Target, an anti-anti-sigma factor: MTINKDVPATGTTGGIAVVDPAGELDVENLEPLRERLLQAAKSGPVVVLDASRITFGDSSFLRVLLEASHLTELRIAAPQPAIERLLSLVGMNMAMAVYPTLEEATALDAGKR

Starting minibinder: MSIEEEILKKMEEKLREAGYSEEEIEKFVKEGDLLMYVILILMYRKGLLSKEEALATAKELADNKKGEKRRKAAAKLVKILAEELKQ

Predicted starting complex, target first:
């Protein structure tokens, strides 16, 4: 509770929290990602998942994304083709914003315009 | 409570009525991806997926599961989804 001003406690880019997992995300290693997303959701209204280094995800991964999307505005940045296809197959690309680059996910909405 | 959570609870109850234990139902949630099928039902109800698309997606996801145990659990969920889409 020693945050000095209105500087966000978890901010990495102007008050938008970025979570950047890597590798395969499955039931055996999802809990750290889930914790990071829930913590990021507490720090502000927008969380960006940098998906550029995610190489595998299944329904456990999608479940975590859904859970996070109910707590905050979750944006997906730079998903690899397999992840983008998975999101599209289940219609989740209609439920959350997907951006081709991390820069687009963090710049447009942070500018308030 | 969210709409998807209500659908999830209804599907869990259907599994209980079919005789599955609470332990087995937890495995359907984790290994059989029960939430995935809840999402498909939700998207179908919203008009974002057709019945044929939801069933095809459910079968593809089930076929791509690694391991016989996971595929068996997913196959039962495909049957439950098909019943929900029959109307």
């Amino acid at each position: 509770m020693t945050i000095n001003k209105d500087v966000p406690a978890t901010g990495t880019t102007g008050g938008i929290a970025v979570v950047d997992p890597a590798g395969e995300l499955d039931v055996e290693n999802l809990e750290p990602l889930r914790e990071r997303l829930l913590q990021a959701a507490k720090s502000g209204p927008v969380v960006v998942l940098d998906a550029s280094r995610i190489t595998f995800g299944d329904s456990s991964f999608l479940r975590v994304l859904l859970e996070a999307s109910h707590l905050t505005e979750l944006r997906i940045a730079a998903p690899q083709p397999a992840i983008e296809r998975l999101l599209s197959l289940v219609g989740m690309n209609m439920a959350m914003a997907v951006y081709p680059t991390l820069e687009e996910a963090t710049a447009l909405d942070a500018g308030k315009r | 409570m969210s709409i998807e959570e209500e659908i999830l609870k209804k599907m869990e109850e259907k599994l209980r009525e079919a005789g599955y234990s609470e332990e087995e139902i937890e495995k359907f949630v984790k290994e059989g991806d029960l939430l995935m099928y809840v999402i498909l039902i939700l998207m179908y109800r919203k008009g974002l997926l057709s019945k044929e698309e939801a069933l095809a997606t459910a079968k593809e996801l089930a076929d791509n599961k690694k391991g016989e145990k996971r595929r068996k659990a997913a196959a039962k969920l495909v049957k439950i989804l098909a019943e929900e889409l029959k109307q």

All structures and binding outcomes here were computed, and none was tested by experiment.

## Variant 1: L48K and E60L

Versus the starting design, the first parent, a binder with L48K in a loop and E60L in helix 4 was predicted to bind worse. Neither binder could be placed reliably on the target, so no contacts explained the difference.

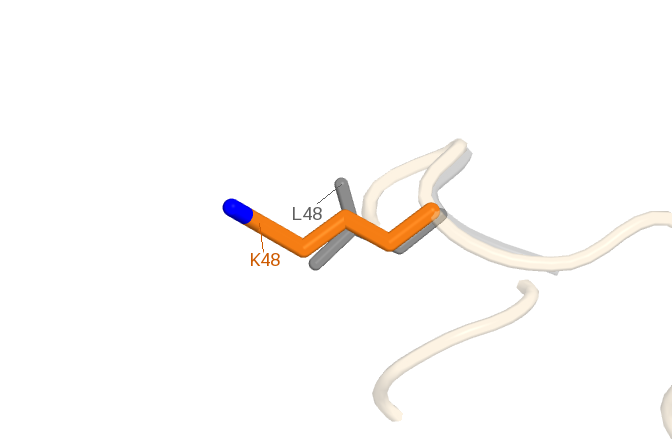
L48K, with the parent overlaid on the new pose and no target residue in range; close-ups show old side chains gray, new ones orange and target residues blue. In every panel, a dashed line is a polar contact in that particular model; the description keeps to bonds found in a majority of the models.

## Variant 2: E4K and R70K

Predicted binding dropped with E4K in helix 1 and R70K in helix 5. One replacement reversed a charge and the other conserved one, but the binding mode remained uncertain and their effects could not be separated.

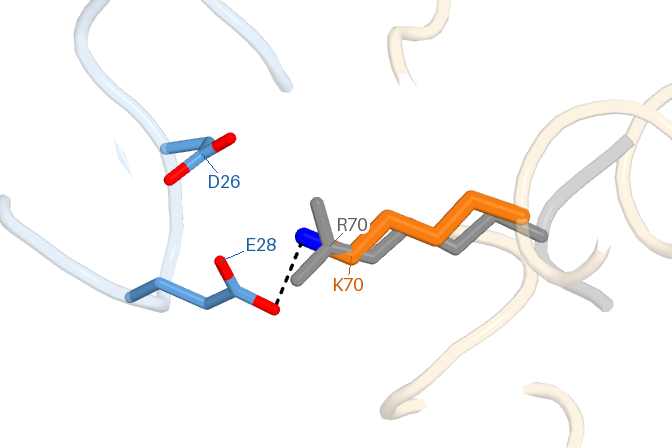
R70K near target D26 and E28, with the parent overlaid on the new pose.

## Variant 3: M36L

The modelled affinity of the M36L variant came out behind the parent's. A branched side chain replaced flexible methionine in helix 3, with no dependable complex to show why that hurt.

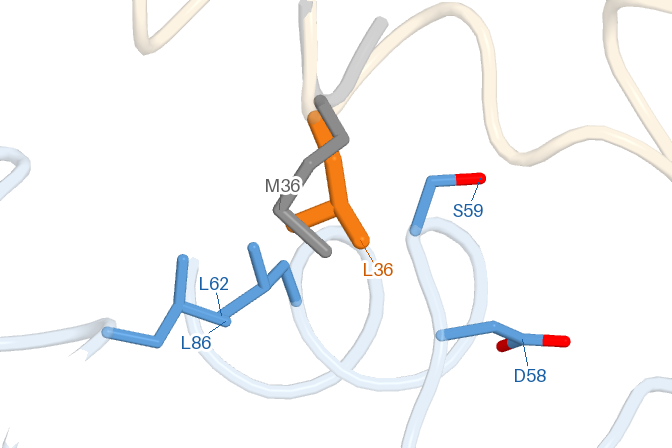
M36L near target D58, S59, L62 and L86, with the parent overlaid on the new pose.

## Variant 4: D33N

Relative to the parent, D33N weakened the predicted association. It removed a negative charge from helix 3 at nearly constant size. The docking was again too uncertain to interpret.

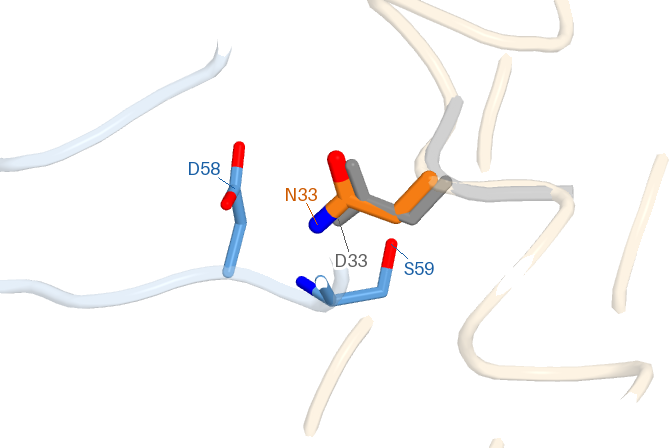
D33N near target D58 and S59, with the parent overlaid on the new pose.

## Variant 5: L49K and T57S

With L49K in a loop and T57S in helix 4, the binder was predicted to bind far better than the parent. A well-defined complex appeared for the first time. Both new side chains hydrogen-bonded to the backbone of target L89, while binder K49 lay against target V90 and binder S57 against target L89.

Lysine offers a donor at the end of a nonpolar stem, and serine offers one with little bulk, which may suit a site where backbone lies exposed beside hydrophobic side chains. Neither replacement was tested alone, and both were carried forward.

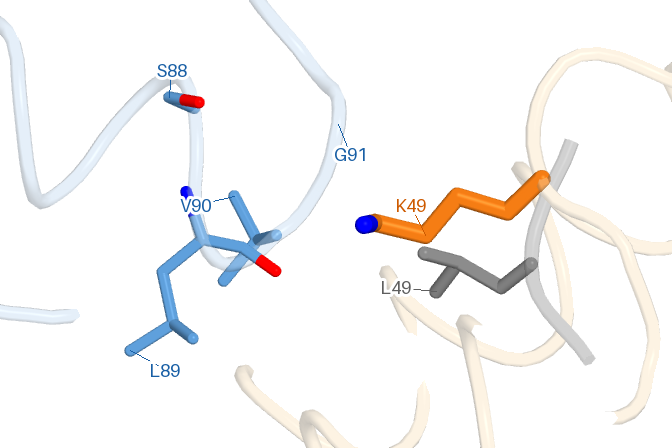
L49K with target S88, L89, V90 and G91.

## Variant 6: V29I

Computed binding rose with V29I in helix 2. Like the valine, the isoleucine only grazed target R63, but the binder shifted. Binder K30 gained a backbone hydrogen bond to target R63, and binder E31 gained one to target S59, plus packing against target V27. Binder E4 left target H70, and binder L35 left target R63. The benefit therefore seemed indirect, and this variant became the parent.

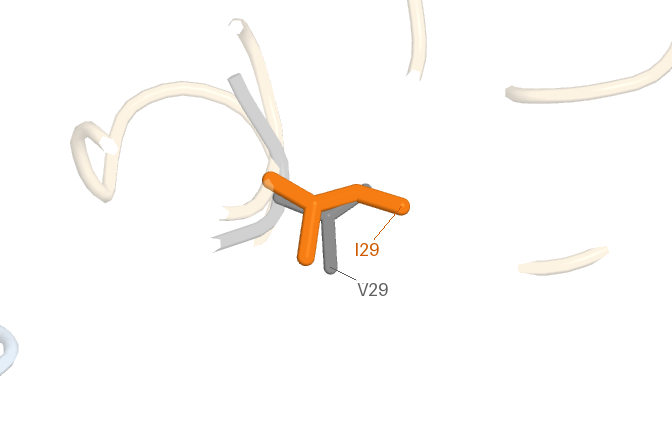
V29I, with the parent overlaid on the new pose and no target residue in range.

## Variant 7: L40K

The predicted affinity of the L40K variant fell far behind the parent's. The leucine, in helix 3, had rested against target V90, and with lysine no reliable complex remained. Putting a charge into this hydrophobic contact was the likely cost.

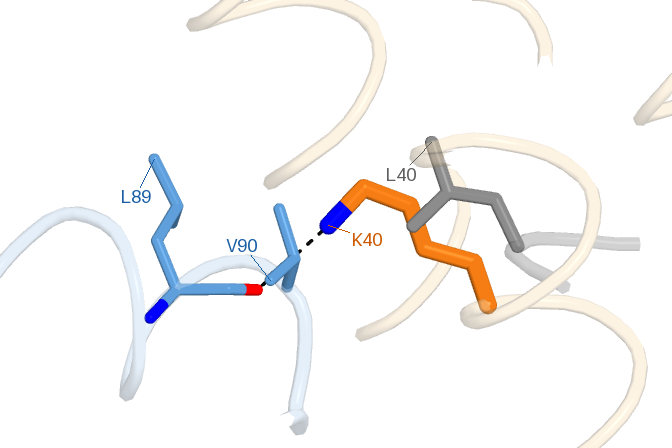
L40K with target L89 and V90.

## Variant 8: L61H

L61H, in helix 4, greatly weakened the modelled association relative to the parent. Leucine had packed against target L89, which the more polar histidine scarcely reached. The binder moved, gaining helix 3 contacts with target S59, L62 and R63 but losing helix 2 contacts with target V27, S59 and R63. The leucine pairing appeared to help set the binder's orientation.

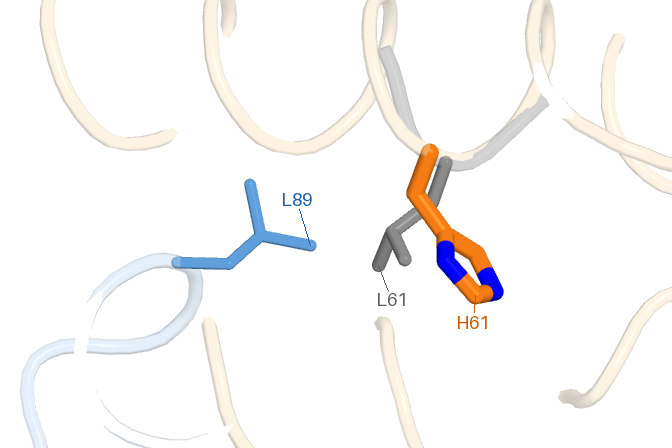
L61H near target L89, with the parent overlaid on the new pose.

## Variant 9: L61F

Versus the parent, the L61F variant was expected to bind far worse. Phenylalanine gave up the packing on target L89 and found no lasting partner, and the binder shifted away from the same helix 2 contacts. Hydrophobicity alone was apparently insufficient, since neither flat ring reproduced the fit of leucine.

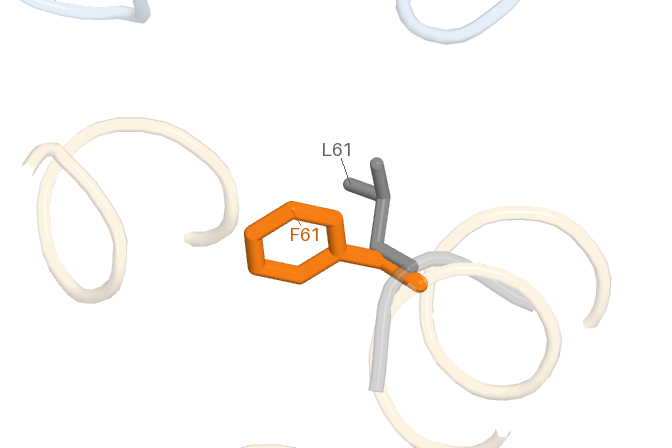
L61F, with the parent overlaid on the new pose and no target residue in range.

## Variant 10: K65F

Predicted binding dropped with the loop replacement K65F. Lysine had packed and formed a salt bridge with target D58, and hydrogen-bonded to target S59. Phenylalanine merely leaned on that serine, while binder R70 moved a salt bridge from target E28 to D58. This polar patch probably suited a charged donor better than a nonpolar ring.

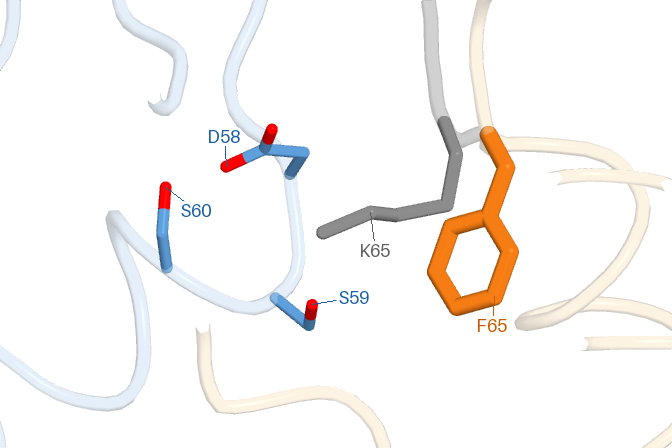
K65F with target D58, S59 and S60.

## Variant 11: E31Q

The computed affinity of the E31Q variant came out ahead of the parent's. This helix 2 residue kept its packing on target V27 and its backbone hydrogen bonds with target S59 and S60. Binder R70 gained a salt bridge to target D26, while binder K65 lost its hold on target D58.

Removing a negative charge plausibly eased repulsion from an acidic target surface bearing D26, E28 and D58. E31Q joined the parent.

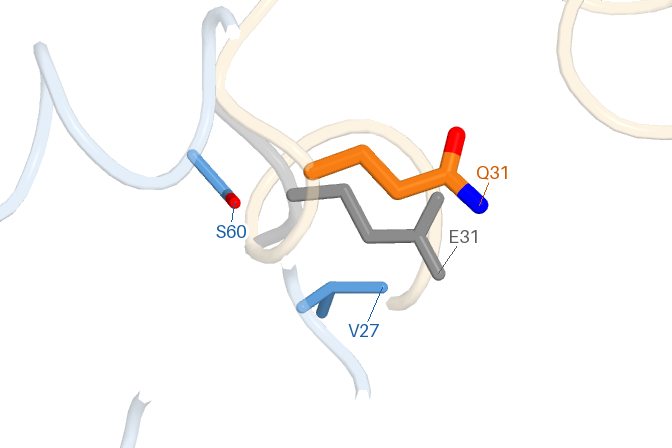
E31Q with target V27 and S60.

## Variant 12: L61P

Relative to the new parent, L61P sharply weakened the predicted association. Leucine had packed against target L89, whereas the proline variant could not be docked with confidence. Proline lacks a backbone NH, so it may have distorted helix 4 as well as removing that contact.

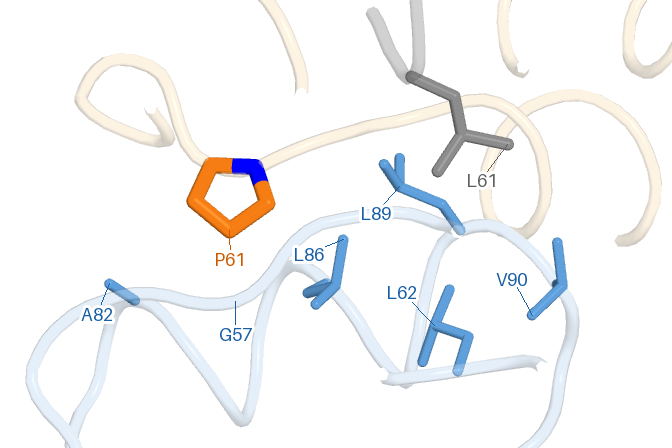
L61P overlaid on the parent's pose, with target G57, L62, A82, L86, L89 and V90.

## Variant 13: L35F

The L35F variant was modelled to bind worse than the parent. This helix 3 position switched its packing from target L66 to R63. Binder K30 lost its backbone hydrogen bond to that arginine, and binder Q31 and R70 both came off target V27. The larger ring seemed to unsettle neighbouring contacts.

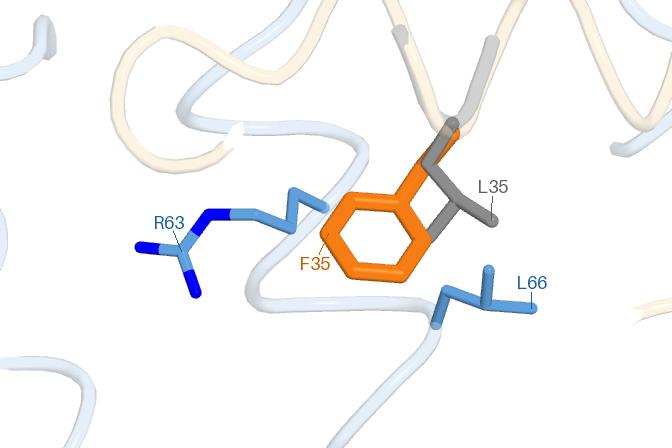
L35F with target R63 and L66.

## Variant 14: K30F

Computed binding dropped steeply with K30F in helix 2. The backbone hydrogen bond to target R63 disappeared, and phenylalanine made no stable contact. As the binder shifted, its Q31 lost target V27, S59 and S60. New contacts, including binder M36 against target D58, apparently did not compensate.

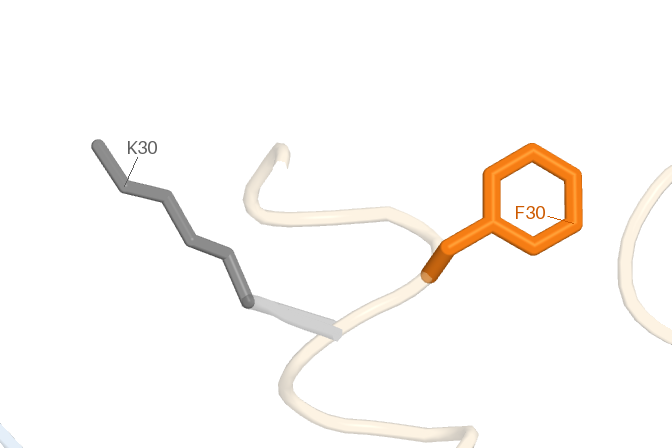
K30F, with the parent overlaid on the new pose and no target residue in range.

## Variant 15: K30E

The predicted affinity of the K30E variant came out about even with that of the parent, which was retained. The backbone hydrogen bond to target R63 survived the charge reversal. Binder K65 regained target D58, while binder Q31 and K65 lost hydrogen bonds to target S59. Taken with K30F, this suggested that a flexible polar side chain mattered more here than the sign of its charge.

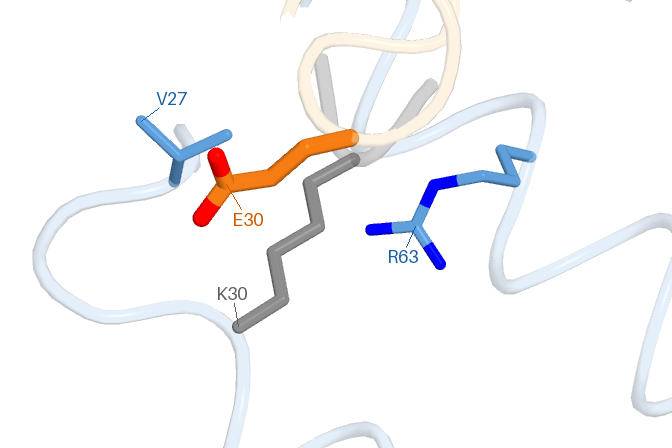
K30E with target V27 and R63.

## Variant 16: D33Q and L35F

Together, D33Q and L35F in helix 3 greatly weakened the modelled association relative to the parent. Glutamine lost the aspartate's hydrogen bond to target S59, and phenylalanine touched target R63 as well as L66. Binder K30, K49 and E60 lost their polar links to target R63, L89 and R85, respectively. L35F alone had cost less, so D33Q probably added to the damage in this pairing.

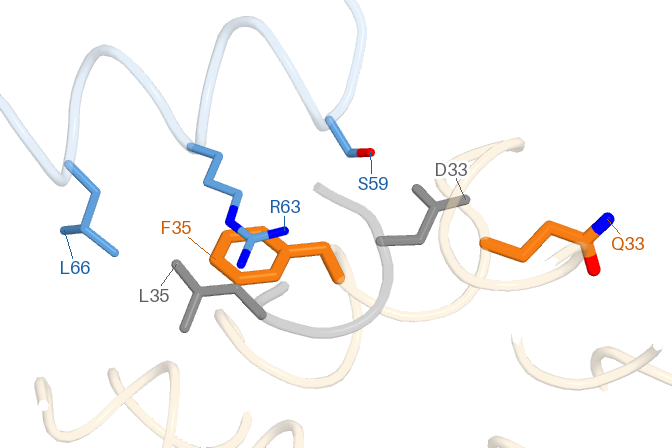
L35F and D33Q with target S59, R63 and L66.

## Variant 17: D33H

The D33H variant was predicted to bind about as well as the parent, and was not carried forward. The hydrogen bond to target S59 faded to a glancing contact. Binder M43 gained target G91 and binder K65 regained target D58, perhaps offsetting binder R70's loss of target D26 and V27. The aspartate's hydrogen bond thus seemed dispensable, and its loss alone was unlikely to explain variant 16.

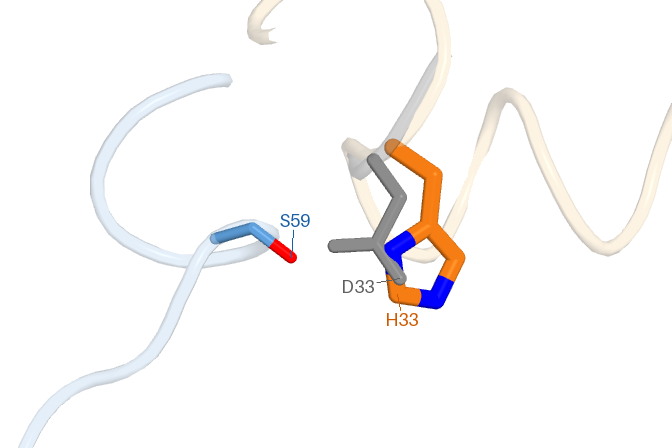
D33H with target S59.

## The best design

Variant 11 was the best overall, carrying V29I, E31Q, L49K and T57S. It had a confidently modelled interface and was predicted to bind far better than the start.

Final sequence: MSIEEEILKKMEEKLREAGYSEEEIEKFIKQGDLLMYVILILMYRKGLKSKEEALASAKELADNKKGEKRRKAAAKLVKILAEELKQ

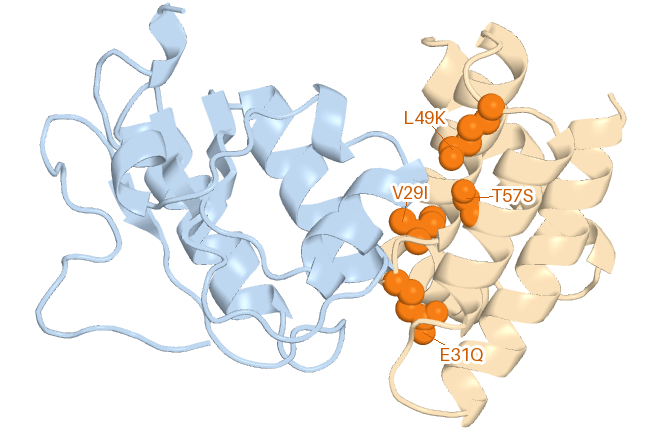
The final complex, with the target pale blue, the binder pale orange and side chains changed from the start as orange spheres.

## What the target wants

At target L89 and V90, the predictions favored aliphatic packing from binder L40 and L61, with donors that could reach the target backbone, as the pair K49 and S57 did. Binder M36 and M43 extended the packing on target V90, binder L35 met target L66, and binder E60 paired with target R85.

Along the target's acidic loops, they favored neutral polar or basic side chains: binder Q31 against target V27, S59 and S60, and binder K65 by target D58 and S59. Binder K66 formed a salt bridge to target E24, and binder R70 to target D26 and E28, though neither position was tested alone. Binder position 30 accepted lysine or glutamate, position 33 accepted aspartate or histidine, and isoleucine at 29 seemed to help through the pose.

The predictions argued against lysine at binder position 40, histidine, phenylalanine or proline at 61, and phenylalanine at 30, 35 or 65. Overall, they favored well-fitted aliphatic side chains bordered by flexible polar ones over added aromatic bulk.